The target was a protein from Faecalibacterium annotated as alanine racemase, and the sequence used may be only one domain of it.

Target sequence: MGSVLQVIGIMPLKKNVPHPRTADWKLKTCPECGRECWYQTNNAKLVLRVNPDMKFVCSECALKAGRN

Starting binder, a 125-residue nanobody (VHH): QVQLVESGGGLVQAGGSLRLSCAASGRTLSSYSFGWFRQAPGKEREFVAAILPSGGGAYYADSVKGRFTISRDNAKNTVYLQMNSLKPEDTAVYYCAAIEFSGLSENFGTVKYYWGQGTQVTVSS

Predicted complex (target, then binder):
Amino acid sequence: MGSVLQVIGIMPLKKNVPHPRTADWKLKTCPECGRECWYQTNNAKLVLRVNPDMKFVCSECALKAGRN
Amino acid sequence: QVQLVESGGGLVQAGGSLRLSCAASGRTLSSYSFGWFRQAPGKEREFVAAILPSGGGAYYADSVKGRFTISRDNAKNTVYLQMNSLKPEDTAVYYCAAIEFSGLSENFGTVKYYWGQGTQVTVSS
Repeated sequence: MGSVLQVIGIMPLKKNVPHPRTADWKLKTCPECGRECWYQTNNAKLVLRVNPDMKFVCSECALKAGRN
Repeated sequence: QVQLVESGGGLVQAGGSLRLSCAASGRTLSSYSFGWFRQAPGKEREFVAAILPSGGGAYYADSVKGRFTISRDNAKNTVYLQMNSLKPEDTAVYYCAAIEFSGLSENFGTVKYYWGQGTQVTVSS
């Protein structure tokens, strides 16, 4: 049996990317840790079109969020 | 795309040690993070340890800090979990995960987990 794929969405922490690159970047809080992140609304639309229930967390929380 | 095989589990007395191995194959994995997770009967899978690509360091759950050490050998595409001072509470199926970050723009995107089959660790008193 090979590996089982699990996918979650990630957002960069504001502390790591202090300035938005485009106007569609909105501040959002990570639902797991509460830190400020950049939510890229145009890119999120693409992800949500394929996976409407996709949750987004910060990159650090994504490292620890593995579940079946 | 990514295949993981855990080994090294077994039965061990409390206070003993085990070393788990996770052999990874399929693609160049030097840029992946790797993690160990565990699941005891009737409980949710929980985080144990993770190791970032070179220079990024390692992270541990509070319950295992000081007793467990995660390491990787990129030449062998293998991740290890050294478990010392084992307790009955450590009894679980231990899973290796390869963690791929796929950013669309400035690290906005998705994280993919590739899971192994698990290896049983049983710690008897």

The site included a largely hydrophobic strand from Val4 to Met11, further strand residues at Trp38 to Gln40 and Phe56, and helical patches at Asn43, Ala44 and Val47 and at Ala62 to Lys64. Residues are numbered sequentially along each chain, not by an antibody scheme. All structures and outcomes here were computed, and none was tested by experiment. Each trial mutated the best design so far and was compared with it. At the outset this was the starting nanobody, which could not be placed on the target with confidence.

Trial 1 made G109I/Y113F in CDR3, and the predicted change in binding was a decrease. The pair put a branched side chain on a flexible glycine position and removed the tyrosine hydroxyl. Neither design had a reliable pose, so contacts could not explain the result.

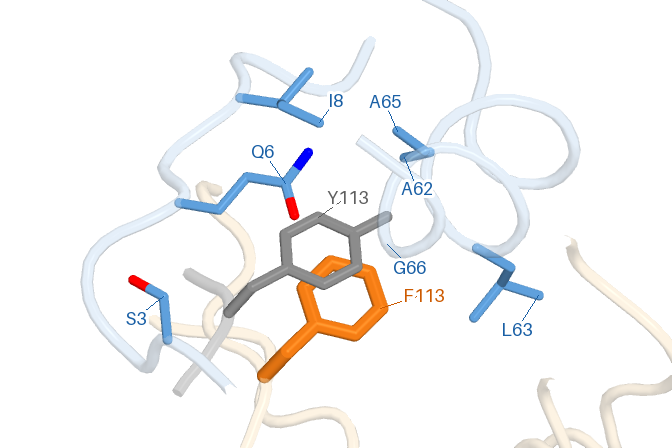
Y113F near target Gln6, Ile8, Ala62 and Leu63, with the old side chain in gray, the new one in orange and target residues in blue. Each close-up shows one of several predicted models, with close polar atoms joined by dashes; some don't hold up in repeat predictions, and the text doesn't count them.

In trial 2, L104Q/Y113D seemed in the model to disfavor complex formation. Two large, mostly nonpolar CDR3 side chains became an amide and a short acid. The pose remained uncertain, and the two effects could not be separated.

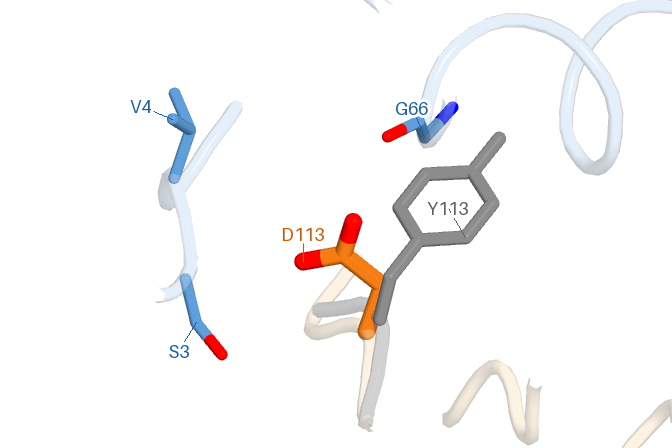
Y113D near target Ser3, Val4 and Gly66, with the old binder laid onto the new pose.

Trial 3, V111G, was a likely setback for predicted binding. Glycine removed a CDR3 side chain that favors extended backbone and probably loosened the loop, though there was no dependable pose to check this against.

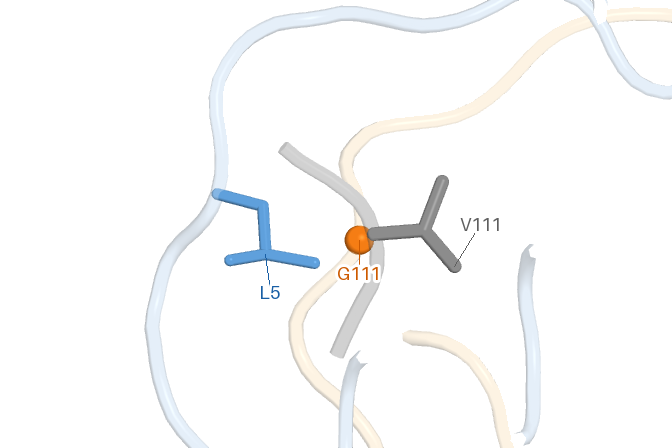
V111G near target Leu5, with the old binder laid onto the new pose.

In trial 4, the I99V variant was predicted to bind less tightly than the starting design. The mutation trimmed one methyl group near the base of CDR3. With the binding mode unresolved, no particular contact could be blamed.

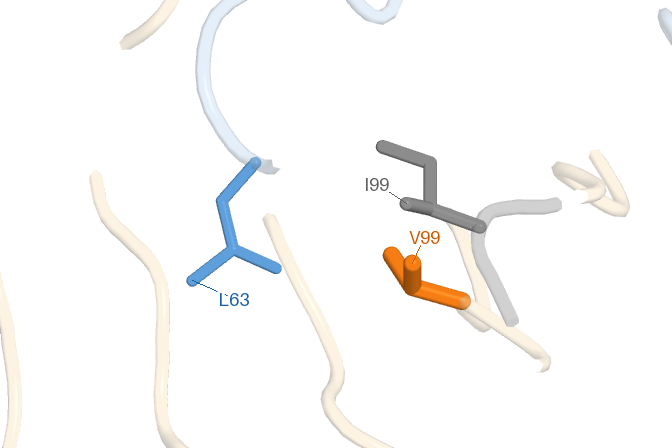
I99V near target Leu63.

For trial 5, the model indicated that N107I/Y113E weakened the interface. One CDR3 position turned hydrophobic and the other acidic, and again no trustworthy pose emerged. Both variants with an acid at 113 had fared worse, but each carried a second mutation.

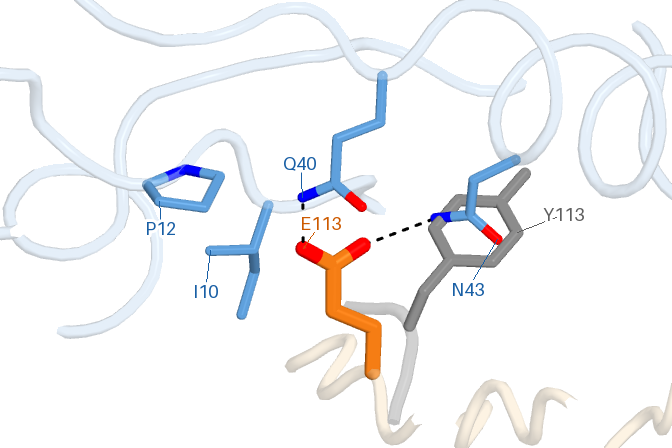
Y113E near target Ile10, Pro12, Gln40 and Asn43, with the old binder laid onto the new pose.

Trial 6 made E106G, and the predicted change in binding was essentially none. Removing this CDR3 carboxylate did not settle the nanobody on the target, and the starting design was retained.

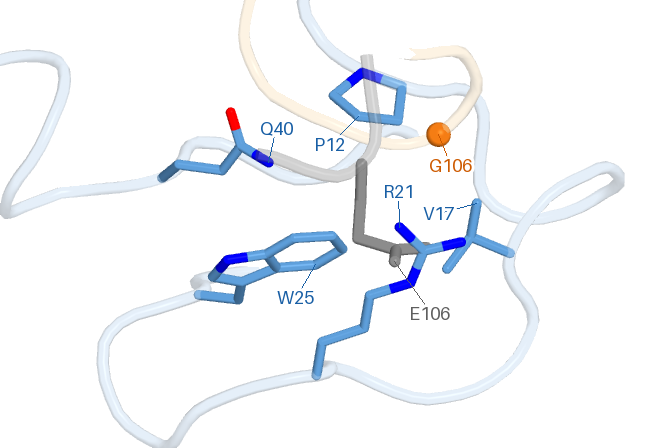
E106G near target Pro12, Val17, Arg21, Trp25 and Gln40.

In trial 7, Y113K seemed in the model to favor complex formation, and it was carried forward. A defined pose now appeared, in which the backbone of binder Lys113 hydrogen-bonded to that of target Gln6. The lysine rested against target Ile8 and Leu63 and formed hydrogen bonds to the backbone of Ala62, Leu63 and Ala65.

Those last residues lie where a target helix ends. Such ends expose carbonyl oxygens and carry a partial negative charge, so the lysine probably capped the helix with its amino group while its slim carbon chain lay on the nonpolar surface. Phenylalanine, aspartate and glutamate could not have supplied that cap.

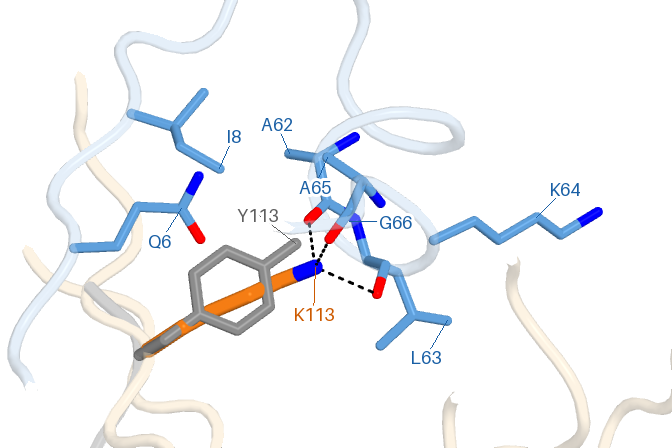
Y113K near target Gln6, Ile8 and Ala62 to Gly66.

Trial 8, F101Y, was a likely setback for predicted binding relative to the Y113K design. Phe101 in CDR3 had packed against target Ile10, and with tyrosine the pose became unreliable. The added hydroxyl may have been hard to accommodate at a nonpolar contact.

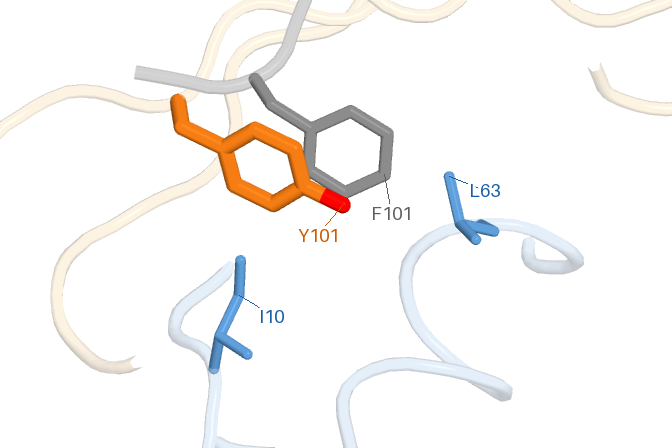
F101Y near target Ile10 and Leu63.

In trial 9, the T110D variant was predicted to bind far less tightly than the best design so far. Thr110 in CDR3 had leaned on target Val7, whereas the aspartate variant had no dependable pose. A carboxylate is costly to shield from water beside a valine, and aspartate also favors extended backbone less than threonine does. Either could have contributed.

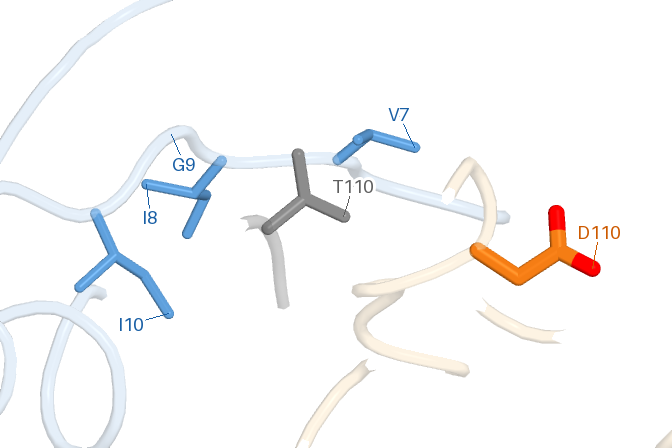
T110D near target Val7 to Ile10, with the variant laid onto the earlier design's pose.

For trial 10, the model indicated that A50M/L52I weakened the interface. Both CDR2 residues had touched target Leu63, and the variant could no longer be placed with confidence. A longer side chain at 50 or a shifted branch at 52 may have spoiled the fit, but the trial did not distinguish them.

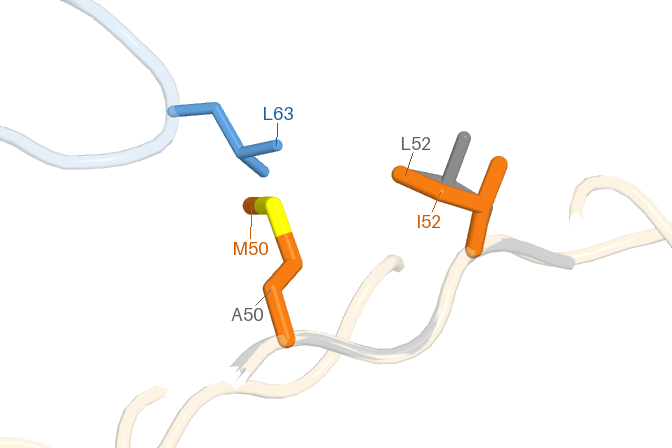
A50M/L52I near target Leu63, with the variant laid onto the earlier design's pose.

Trial 11 made A50W, and the predicted change in binding was a decrease. The small methyl group that met target Leu63 became a bulky indole, and the defined pose was lost. Together with the methionine variant, this suggested that there was little spare room at binder position 50.

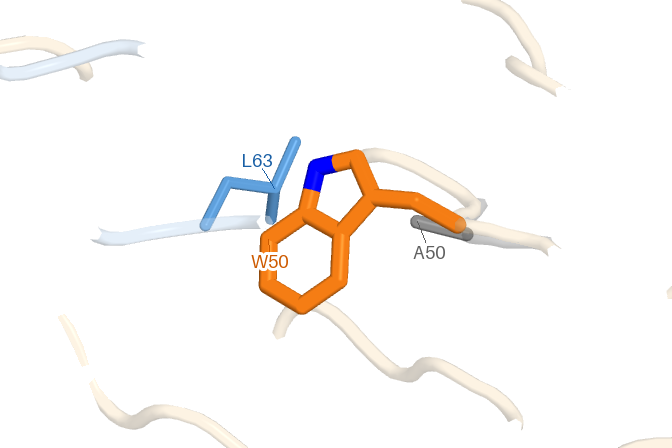
A50W near target Leu63, with the variant laid onto the earlier design's pose.

In trial 12, Y59R/V111L seemed in the model to favor complex formation strongly, and both mutations were kept. Position 59 in CDR2 only grazed target Leu63, whether as tyrosine or arginine. Position 111 in CDR3 retained its backbone hydrogen bond with target Ile8, while its packing partners changed from Ile8 and Ile10 to Ile10 and Ala62.

Elsewhere, binder Leu104, Glu106 and Phe108 gained contacts with target Asn43, Trp25 and Pro12, respectively, and binder Leu52 lost its contact with Leu63. The longer leucine may have bridged strand and helix and helped seat the loop. Neither mutation was tried alone, however, so the gain belonged to the pair.

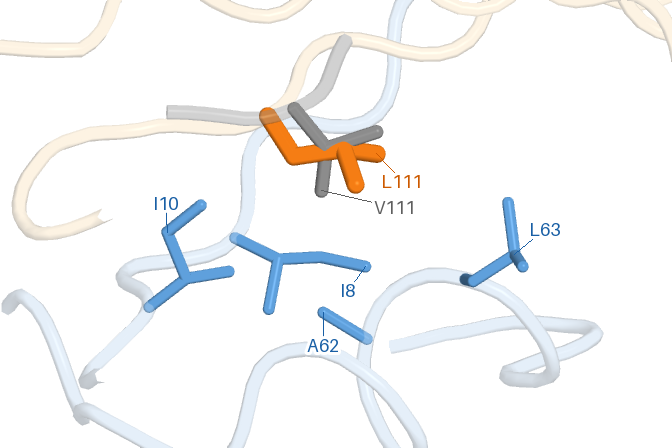
V111L near target Ile8, Ile10, Ala62 and Leu63.

Trial 13, I99V again but now on Y59R/V111L/Y113K, was likely a large setback for predicted binding. Binder Ile99 had packed against target Leu63, and the valine variant had no reliable pose. Valine had now done worse in two backgrounds, which suggested that the full reach of isoleucine mattered at the base of CDR3.

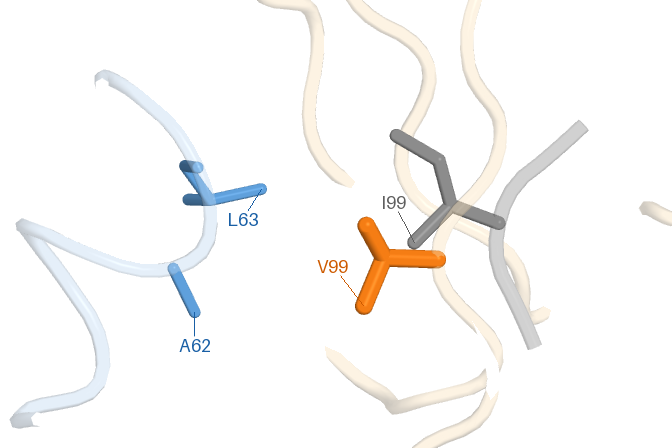
I99V near target Ala62 and Leu63.

In trial 14, the T110V variant was predicted to bind more tightly than the best design so far, and it took that design's place. Threonine and valine both contacted target Val7 and Val47, and the only contact lost was between binder Lys112 and Val7. Valine has nearly the shape of threonine, with a methyl in place of the hydroxyl. The gain probably came from a better chemical match to two nonpolar neighbors, which also fitted the poor showing of aspartate here.

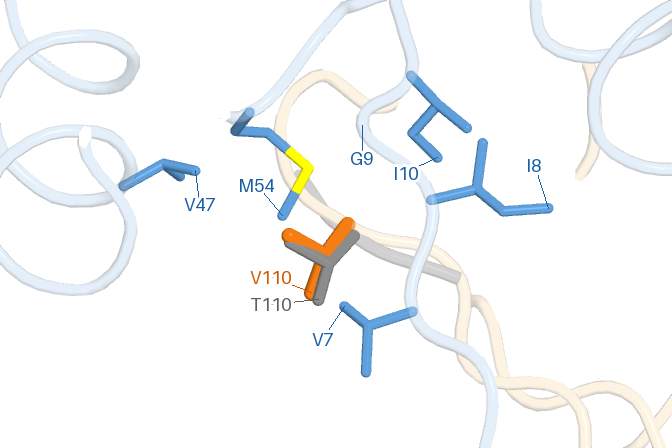
T110V near target Val7 to Ile10, Val47 and Met54.

For trial 15, the model indicated that Y114W left the interface about as strong as before. Tyr114 at the end of CDR3 had lain against target Leu5. Tryptophan kept that contact and added Ser3, while binder Gln117 reached target Met1. These additions near the target's possibly flexible N-terminus brought no clear benefit, and tyrosine stayed.

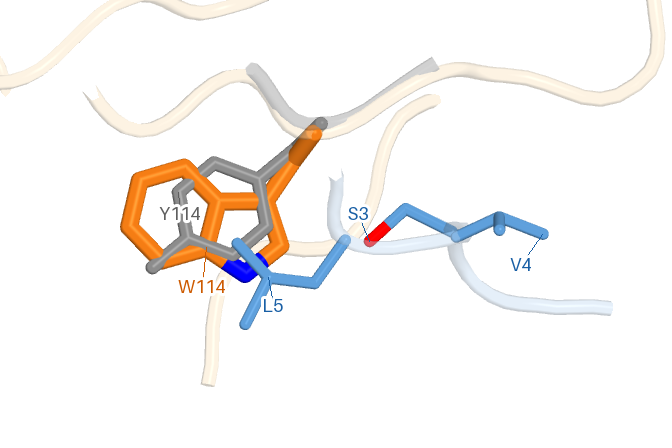
Y114W near target Ser3, Val4 and Leu5.

Trial 16 made G109P in CDR3, and the predicted change in binding was a decrease. Proline kept glycine's backbone hydrogen bond with target Ile10 and also packed against that residue, and binder Asn107 gained a backbone hydrogen bond to target Gln40. However, the adjacent Phe108 lost target Met11, Pro12 and Tyr39, gaining only Val47. The rigid ring probably redirected the loop and shifted this aromatic side chain out of its pocket.

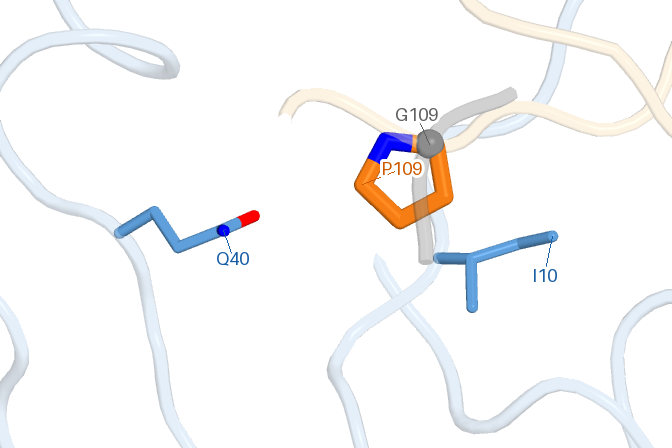
G109P near target Ile10 and Gln40, with the old binder laid onto the new pose.

In trial 17, S105R seemed in the model to leave complex formation largely unaffected, and it was not adopted. Ser105 in CDR3 had no consistent contact with the target, and arginine only brushed target Ser59. The position probably faced mostly solvent, where size and charge mattered little.

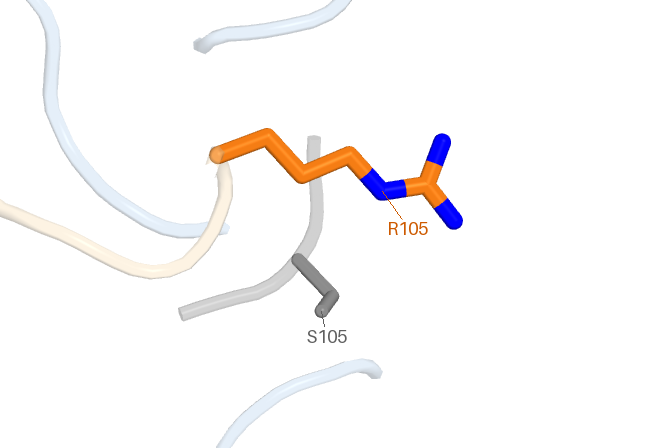
S105R, with the old binder laid onto the new pose and no target residue close enough to be drawn.

Trial 18, K113R, was likely a large setback for predicted binding. Arginine kept the backbone pairing with target Gln6 and the hydrogen bonds to the backbone of Ala62, Leu63 and Ala65, and it added another bond to Gln6. It lost the packing against Leu63, while binder Arg45 lost its like-charge contact with target Arg67. These changes did not fully explain so large a drop. The broad guanidinium may have fitted the helix end less well than lysine's compact tip, and positive charge alone was evidently not enough.

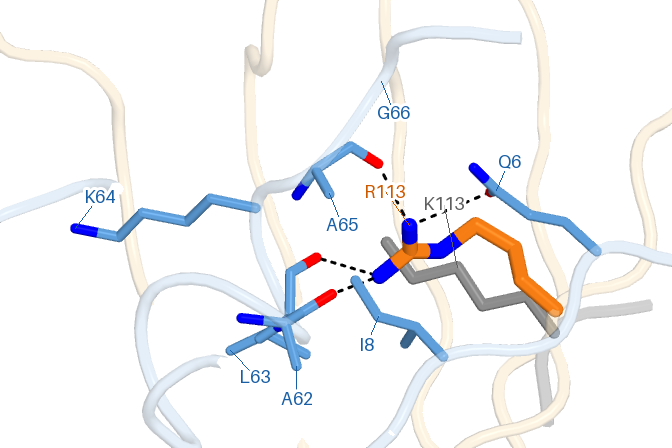
K113R near target Gln6, Ile8 and Ala62 to Gly66.

The best design overall was the one from trial 14, carrying Y59R/T110V/V111L/Y113K. It was predicted to bind far better than the starting nanobody, although its modelled interface was only moderately confident.

Final sequence: QVQLVESGGGLVQAGGSLRLSCAASGRTLSSYSFGWFRQAPGKEREFVAAILPSGGGARYADSVKGRFTISRDNAKNTVYLQMNSLKPEDTAVYYCAAIEFSGLSENFGVLKKYWGQGTQVTVSS

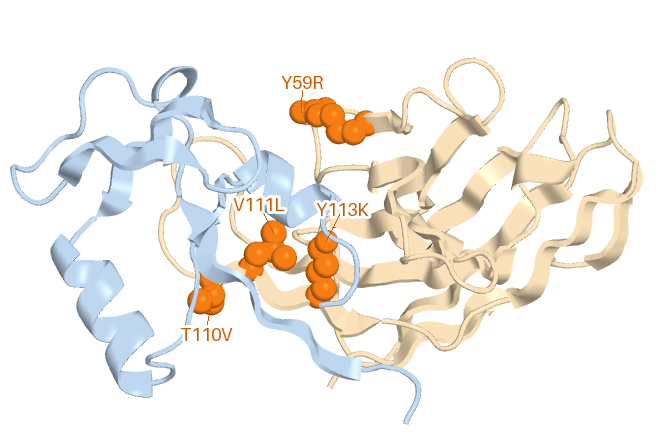
The whole final complex, with the target in pale blue, the binder in pale orange and the side chains that differ from the start as orange spheres.

Overall, the predictions favored a binder that laid CDR3 along the target's N-terminal strand. Binder Gly109, Leu111, Lys113 and framework Trp115 paired backbone to backbone with target Ile10, Ile8, Gln6 and Val4, respectively. Mostly nonpolar side chains surrounded this pairing: valine at 110 against target Val7 and Val47, leucine at 111 against Ile10 and Ala62, phenylalanine at 101 against Ile10, and either tyrosine or tryptophan at 114 against Leu5. Binder Phe108, never itself mutated, sat among target Met11, Pro12, Tyr39, Gln40, Asn43, Ala44 and Phe56.

At the helix end, the predictions favored lysine specifically at binder position 113, with a small residue at 50 and isoleucine at 99 against target Leu63. Framework Phe37 and Phe47 covered target Lys64, and Phe37 also reached Ala65 and Gly66. The mutations to avoid were those that added polarity at 101 or charge at 110, enlarged 50, shortened 99, put proline at 109 or exchanged Lys113 for arginine. Extra contacts at the margins, from positions 105 and 114, brought no clear predicted gain.